The target is a co-chaperone DjlA N-terminal domain-containing protein from Pseudomonadota.

Target sequence: MFGIGKKLFGAKRAVKKLENRDLMQAIVGGCLLVAAADGEISKNEAAQIDIQIRANKNLEHFGQEITNTVNLFTEQLQAGFRLGRMNIMREIADIKNNPLDAEEVFVNMITVAEGDGNISPEELRVLAEIGNQLGLRLKDFGIEV

Starting minibinder sequence: SEKERLEAKLEEEYKEAQAVAVYHFDKYVKALLRKYRAVREGGDVEKAKKDLKKAKKKYKKAADRLQRVLERLEAVRA

This is the structural model for those sequences.
Amino acid sequence: MFGIGKKLFGAKRAVKKLENRDLMQAIVGGCLLVAAADGEISKNEAAQIDIQIRANKNLEHFGQEITNTVNLFTEQLQAGFRLGRMNIMREIADIKNNPLDAEEVFVNMITVAEGDGNISPEELRVLAEIGNQLGLRLKDFGIEV
Amino acid sequence: SEKERLEAKLEEEYKEAQAVAVYHFDKYVKALLRKYRAVREGGDVEKAKKDLKKAKKKYKKAADRLQRVLERLEAVRA
Repeated sequence: MFGIGKKLFGAKRAVKKLENRDLMQAIVGGCLLVAAADGEISKNEAAQIDIQIRANKNLEHFGQEITNTVNLFTEQLQAGFRLGRMNIMREIADIKNNPLDAEEVFVNMITVAEGDGNISPEELRVLAEIGNQLGLRLKDFGIEV
Repeated sequence: SEKERLEAKLEEEYKEAQAVAVYHFDKYVKALLRKYRAVREGGDVEKAKKDLKKAKKKYKKAADRLQRVLERLEAVRA
């Protein structure tokens, strides 16, 4: 647990860290739903999600917590897909009213779906469903439905 | 031992490959967002498409390299 050192900026940093935690969880959850669309989530897919979150400089400080979140959400989906999906949808709902966060969640999901090129019908369904909840359309990202 | 030296070299290569992949993924996501914004808000969509294609290609190359280093490292540790 790392405290914020300067009191003048402590409240702003605390609020940003809370928003960033919600954003990190929404990105992890959304990417896992895309990864799970075709079946089991592979270790390679989990590693790629870690890379994507670390590439966001506002999120890189979460470190091991990123891995813990990936493992937790994966276990929830495996224990019961419907319940695990519902929990992930709550995380996405927590950030949906911040347009920049919604866009970041959605583009990260797109990068997972695009992987080697083609987006599967199952992945398109996940993207379209989450896009509707985020107010984002696949066609605006150049993805034909 | 020789195994320990190889593992240490691969761990160093893994960290380097990871940093390169992280750098290029950041560029790829930003290019995707710029294309989205160009479409919605008016802008040079053709430049944004070209930039996105380049950024995605660079990220894919970096991610493939990272995956190969990870596989080698896991093989040494097995």

All structures and outcomes here are computed predictions, and none has been checked by experiment.

### Trial 1: Positions 22 and 35

Consider Val22 to Tyr with Lys35 to Phe, both in the binder's first helix. Relative to the starting design, predicted affinity is essentially unchanged. Tyr22 rests on target Arg54 and Ala55, as valine does. Phe35 packs against target Asp140, Phe141 and Gly142, where lysine only grazes the last two, but binder Arg40 loses its salt bridge to Asp140. Gain and loss may cancel, and the start remains the running best.

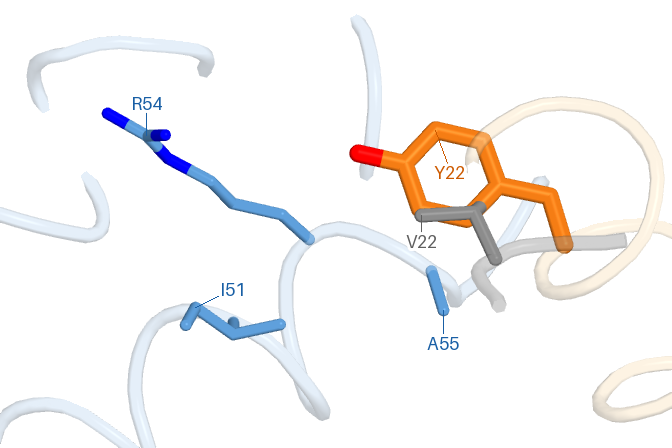
Val22 to Tyr beside target Ile51, Arg54 and Ala55, with the old side chain gray, the new one orange and target residues blue. The close-ups each come from a single predicted structure, whose polar contacts are dashed; a bond that most other predictions lack is treated as absent in the text.

### Trial 2: Positions 26 and 36

So, Asp26 to Leu plus Tyr36 to Trp versus the running best: the variant is predicted to bind far more weakly. Asp26 only brushes target Ala55, while Tyr36 lies against target Glu103, Asp140 and Phe141. The variant has no reliable binding pose, and neither substitution can be singled out.

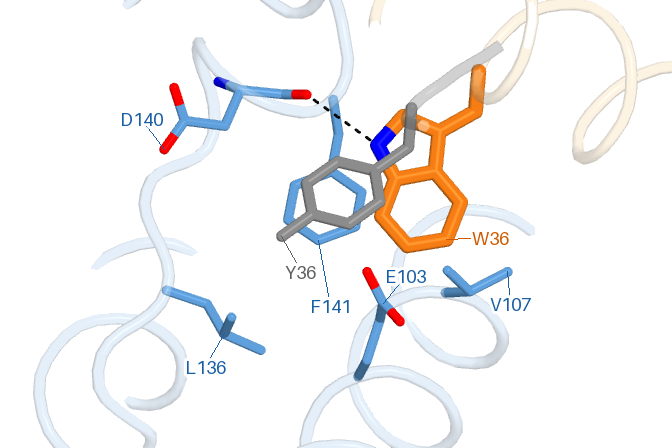
Tyr36 to Trp near target Glu103, Asp140 and Phe141.

### Trial 3: Position 36

Relative to the running best, Tyr36 to Glu is expected to bind much worse. The binder no longer docks convincingly. Trading a packed ring for a carboxylate beside the target's acidic Glu103 and Asp140 plausibly removes support that this version of the binder depends on.

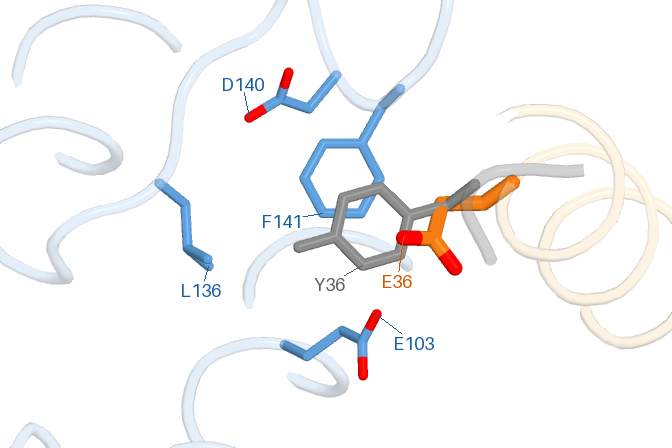
Tyr36 to Glu near target Glu103, Leu136, Asp140 and Phe141.

### Trial 4: Positions 25 and 36

Consider Phe25 to Tyr together with Tyr36 to Glu. Relative to the running best, predicted affinity is raised greatly, and both substitutions are carried forward.

Phe25 packs against target Gln52, Ala55 and Thr111. Tyr25 keeps that packing, extends it to target Asn108, and hydrogen bonds to Gln52, Asn108 and Thr111. Glu36 touches target Phe141. The pose shifts, so binder Tyr14 and Gln18 gain hydrogen bonds to target Arg54, while binder Arg37 loses its salt bridge to target Glu103.

Since Glu36 alone fares badly, the rescue belongs to Tyr25, probably because its hydroxyl satisfies polar neighbours that phenylalanine can only lean on. Whether Glu36 itself now helps is unknown.

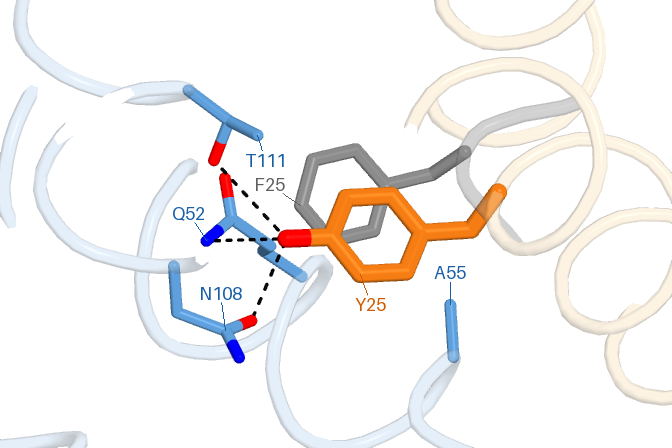
Phe25 to Tyr among target Gln52, Ala55, Asn108 and Thr111.

### Trial 5: Position 66

So, the Leu66 to Tyr variant versus the running best: modelled binding is far weaker. Either side chain reaches from the second helix to target Ile51, but with tyrosine the binder moves and loses the Tyr14 and Gln18 hydrogen bonds to target Arg54. The larger ring may not fit the existing arrangement.

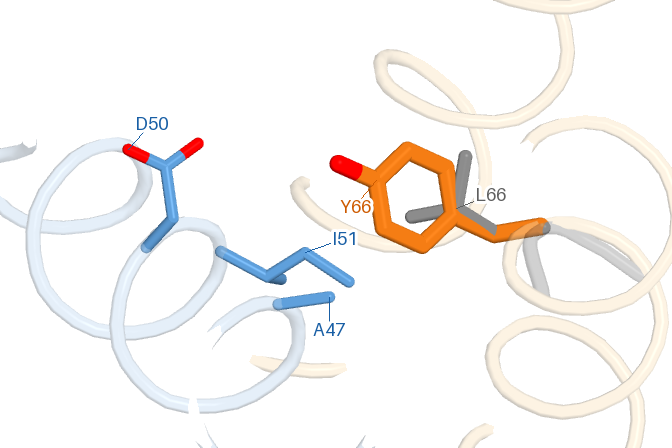
Leu66 to Tyr near target Ala47, Asp50 and Ile51, with the old binder laid onto the new pose.

### Trial 6: Positions 25 and 29

Relative to the running best, Tyr25 to Gln with Val29 to Ser is predicted to bind much worse. Gln25 keeps hydrogen bonds to target Gln52 and Thr111 but drops Asn108. Ser29 still meets target Val107, though serine is a poorer partner for a hydrophobic side chain. The pose shifts and the hydrogen bonds to target Arg54 go. This trial cannot separate the two substitutions.

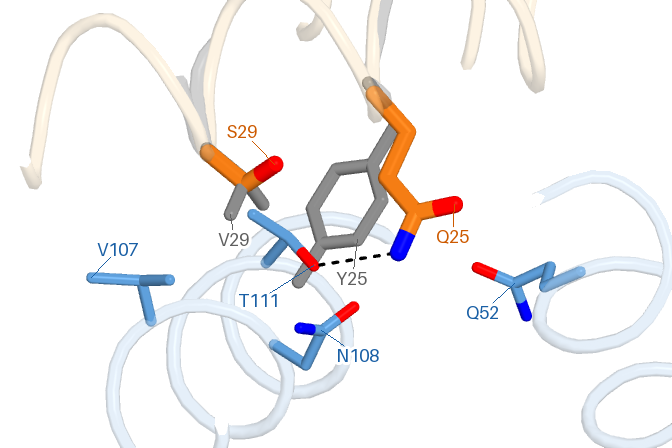
Tyr25 to Gln and Val29 to Ser near target Gln52, Val107, Asn108 and Thr111, with the old binder laid onto the new pose.

### Trial 7: Positions 18 and 70

Consider Gln18 to Thr with Leu70 to Glu. Computed affinity falls far below that of the running best. The shorter Thr18 loses the hydrogen bond to the backbone of target Arg54, while Glu70, in the second helix, replaces packing on that arginine with a salt bridge. The new charge pair apparently does not repay what is lost.

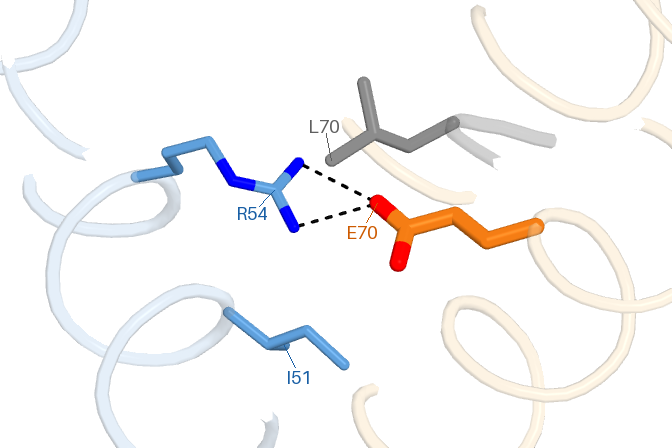
Leu70 to Glu beside target Ile51 and Arg54.

### Trial 8: Positions 33 and 63

So, Leu33 to Phe plus Ala63 to Glu versus the running best: predicted binding is much weaker. Leu33 skims target Val107 and Phe141, and Ala63 just reaches target Ile51. Extra bulk, or a charge beside isoleucine, could be responsible, but there is no dependable pose to settle it.

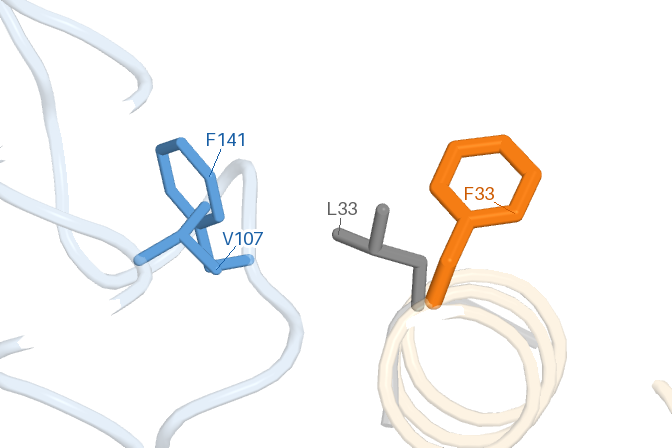
Leu33 to Phe near target Val107 and Phe141, with the variant laid onto the earlier pose.

### Trial 9: Positions 35 and 36

Relative to the running best, Lys35 to Asp with Glu36 to Ile is expected to bind far worse. In the running best, Lys35 forms a salt bridge with target Glu114 and Glu36 touches target Phe141. The variant cannot be placed confidently. Repulsion between Asp35 and Glu114 is plausible, though Ile36 may contribute.

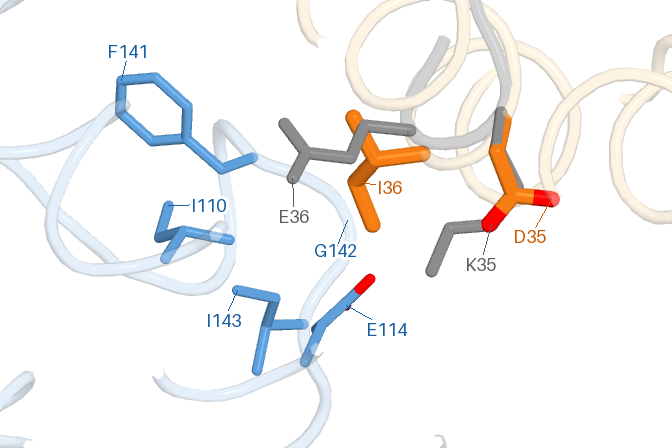
Lys35 to Asp and Glu36 to Ile near target Glu114 and Phe141, with the variant laid onto the earlier pose.

### Trial 10: Position 59

Consider Tyr59 to Thr, in the second helix. Relative to the running best, predicted affinity is sharply lowered, and no clear pose emerges. Tyr59 only grazes target Ile51, Gln52 and Ala55, so its contacts do not explain a loss this large.

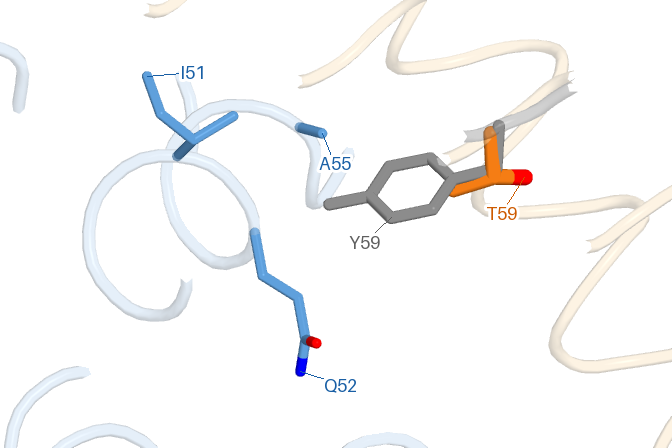
Tyr59 to Thr near target Ile51, Gln52 and Ala55, with the variant laid onto the earlier pose.

### Trial 11: Position 66

So, the Leu66 to Ala variant versus the running best: it is predicted to bind far more weakly. Alanine removes most of the side chain that covers target Ile51, and docking becomes uncertain. With tyrosine also doing poorly, this spot seems to need a medium-sized hydrophobic residue.

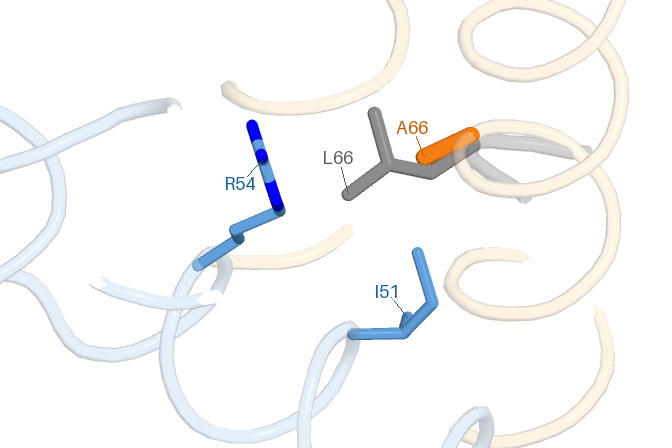
Leu66 to Ala near target Ile51 and Arg54, with the variant laid onto the earlier pose.

### Trial 12: Positions 60 and 74

Relative to the running best, Lys60 to Tyr with Glu74 to Gly is expected to bind about the same, so neither is kept. Both sit in the second helix. Tyr60 turns a glancing contact with target Gly115 into a hydrogen bond to its backbone, for no evident net benefit. Position 74 has no lasting target contact either way.

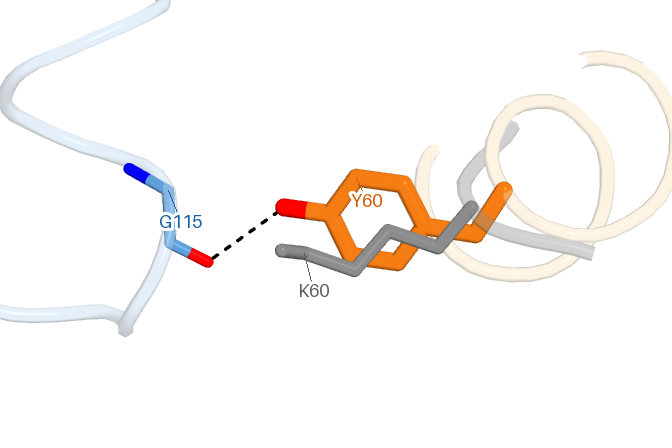
Lys60 to Tyr beside target Gly115.

### Trial 13: Positions 36 and 37

Consider Glu36 to Phe with Arg37 to Lys. Modelled affinity drops steeply from the running best. Phe36 keeps the contact with target Phe141 and adds Val107 and Ile110, while position 37 stays off the target. However, the binder shifts and gives up its hydrogen bonds to target Arg54, so extra local packing may come at the expense of the interface's other end.

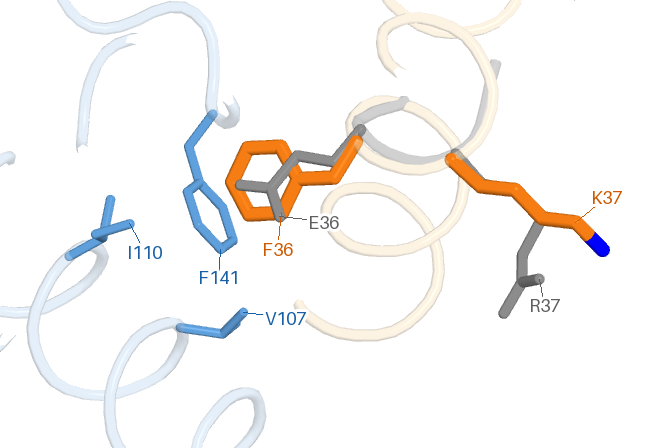
Glu36 to Phe and Arg37 to Lys with target Val107, Ile110 and Phe141, the old binder laid onto the new pose.

### Trial 14: Position 25

So, the Tyr25 to His variant versus the running best: they are predicted to bind about equally, and Tyr25 stays. Histidine loses the hydrogen bonds to target Gln52 and Thr111, but still bonds to Asn108 and packs against Ala55 and Asn56. A smaller polar ring appears sufficient.

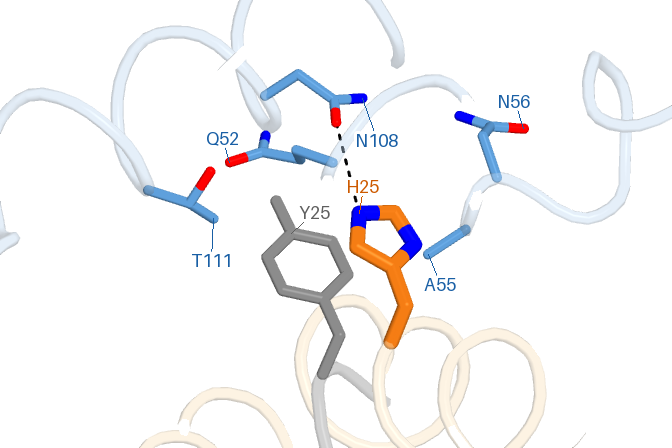
Tyr25 to His among target Gln52, Ala55, Asn56, Asn108 and Thr111.

### Trial 15: Positions 22 and 25

Relative to the running best, Val22 to Lys with Tyr25 to Phe is predicted to bind much worse, with no trustworthy pose. Lysine brings a positive charge to where valine touches target Ala55 and Lys57, and Phe25 lacks the hydrogen-bonding hydroxyl. Phe25 with Glu36 already fares badly in trial 3, so any added harm from Lys22 is unclear.

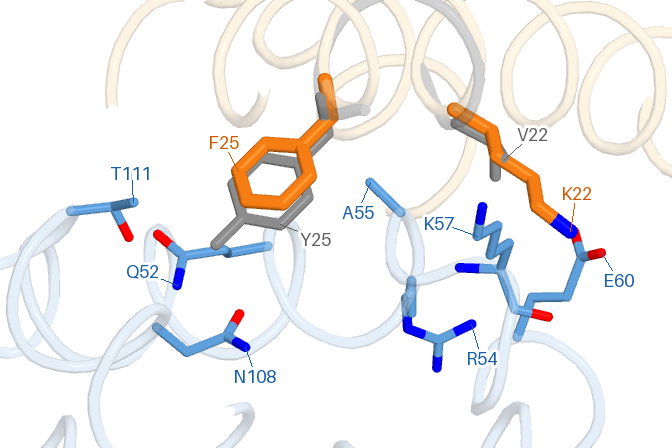
Val22 to Lys and Tyr25 to Phe near target Gln52, Ala55, Lys57 and Asn108, with the variant laid onto the earlier pose.

### Trial 16: Position 14

Consider Tyr14 to Gln, in the first helix. Relative to the running best, computed affinity is greatly lowered. Tyr14 hydrogen bonds to target Arg54, whereas Gln14 makes no steady contact, perhaps for lack of reach. Binder Leu70 also leaves Arg54 for target Ile51, which adds to the evidence that holding this arginine matters.

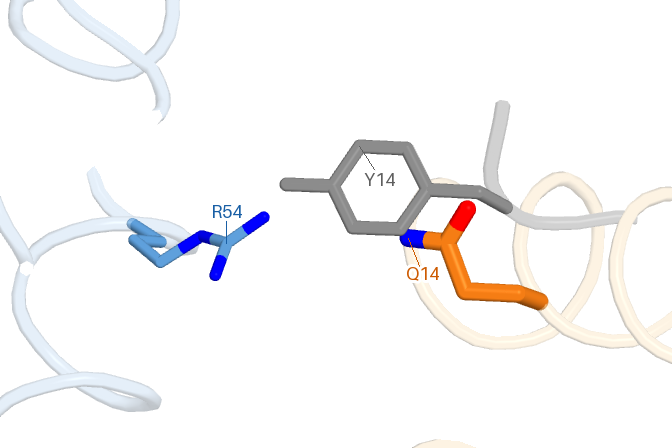
Tyr14 to Gln beside target Arg54.

### Trial 17: Position 28

So, the Tyr28 to Glu variant versus the running best: it is predicted to bind tighter, and becomes the new running best. Tyr28, in the first helix, packs against target Thr111, which Glu28 hardly touches. The gains appear on the second helix, where binder Lys56 and Tyr59 now hydrogen bond to the backbones of target Thr111 and Gln52, respectively. Removing the bulky ring may give them room to settle.

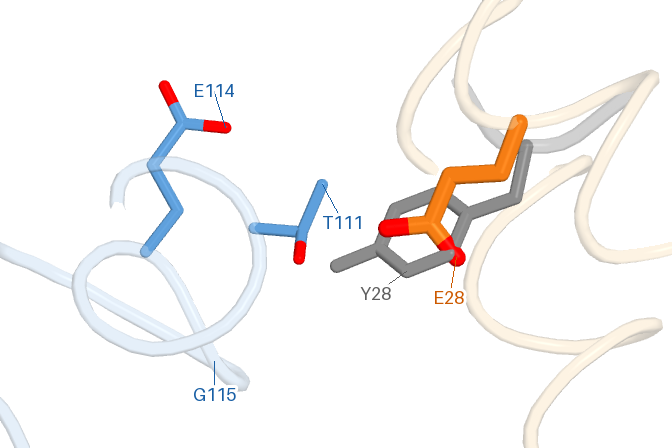
Tyr28 to Glu near target Thr111, Glu114 and Gly115.

### Trial 18: Position 21

Relative to the running best, Ala21 to Val is expected to bind far worse. Ala21 lightly touches target Ala55, while Val21 brushes target Gln48 and Gln52 in a shifted pose that lacks the hydrogen bonds to Arg54. A small side chain here probably lets the first helix sit close.

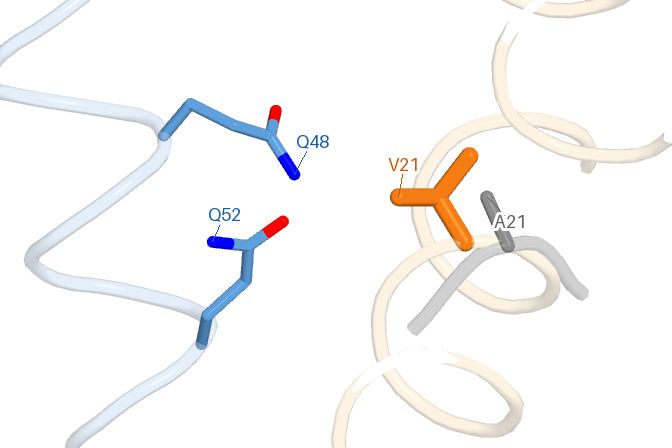
Ala21 to Val near target Gln48 and Gln52, with the old binder laid onto the new pose.

### Trial 19: Position 25

Consider Tyr25 to Gln on its own. Predicted affinity is about level with the running best, which keeps Tyr25. Gln25 trades tyrosine's hydrogen bonds for ones to the backbones of target Gln52 and Asn56 and still touches Ala55, while binder Lys56 and Tyr59 lose their hydrogen bonds. This casts suspicion on Ser29 in trial 6, although position 28 also differs between the trials.

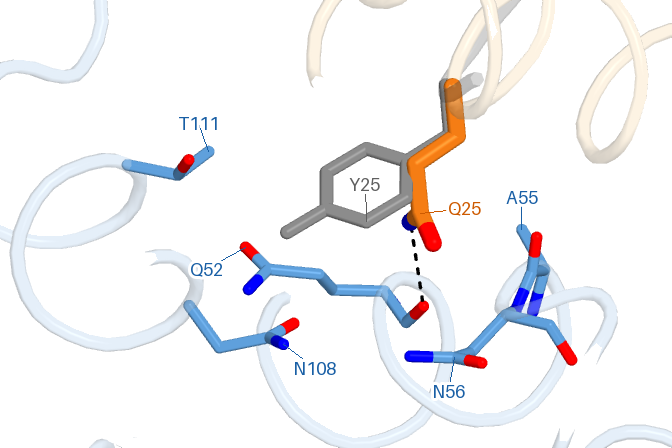
Tyr25 to Gln among target Gln52, Ala55, Asn56, Asn108 and Thr111.

### What this target wants

The best design overall carries Phe25 to Tyr, Tyr28 to Glu and Tyr36 to Glu. It is predicted to bind far better than the start, with a confidently modelled interface.

Final sequence: SEKERLEAKLEEEYKEAQAVAVYHYDKEVKALLRKERAVREGGDVEKAKKDLKKAKKKYKKAADRLQRVLERLEAVRA

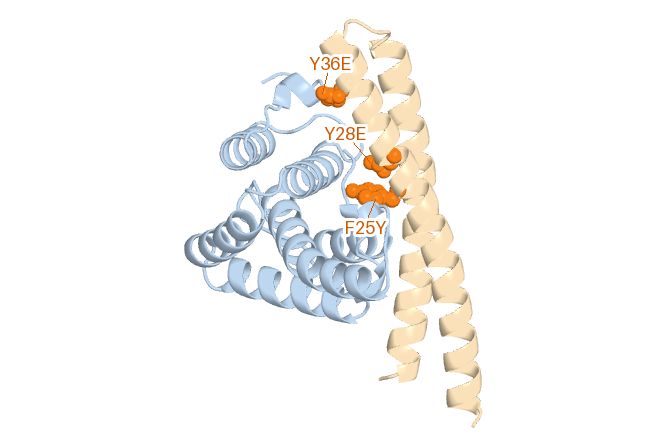
The final complex, with the target pale blue, the binder pale orange and side chains that differ from the start as orange spheres.

The predictions favor a hydrogen-bonding side chain at binder position 25, facing target Gln52, Asn108 and Thr111. Tyrosine serves well, and histidine or glutamine can match it as single substitutions. They also favor holding target Arg54 with binder Tyr14, Gln18 and Leu70, covering target Ile51 with a medium hydrophobic residue such as Leu66, keeping position 21 small, and retaining Tyr59. At position 28, glutamate is preferred to tyrosine. With less certainty, because the evidence comes from paired substitutions, they favor hydrophobic Val29 against target Val107 and positive Lys35 opposite target Glu114.

The changes to avoid are pairing Phe25 with Glu36, trimming Tyr14, Tyr59 or Leu66, and adding bulk that shifts the binder out of its hydrogen bonds to target Arg54.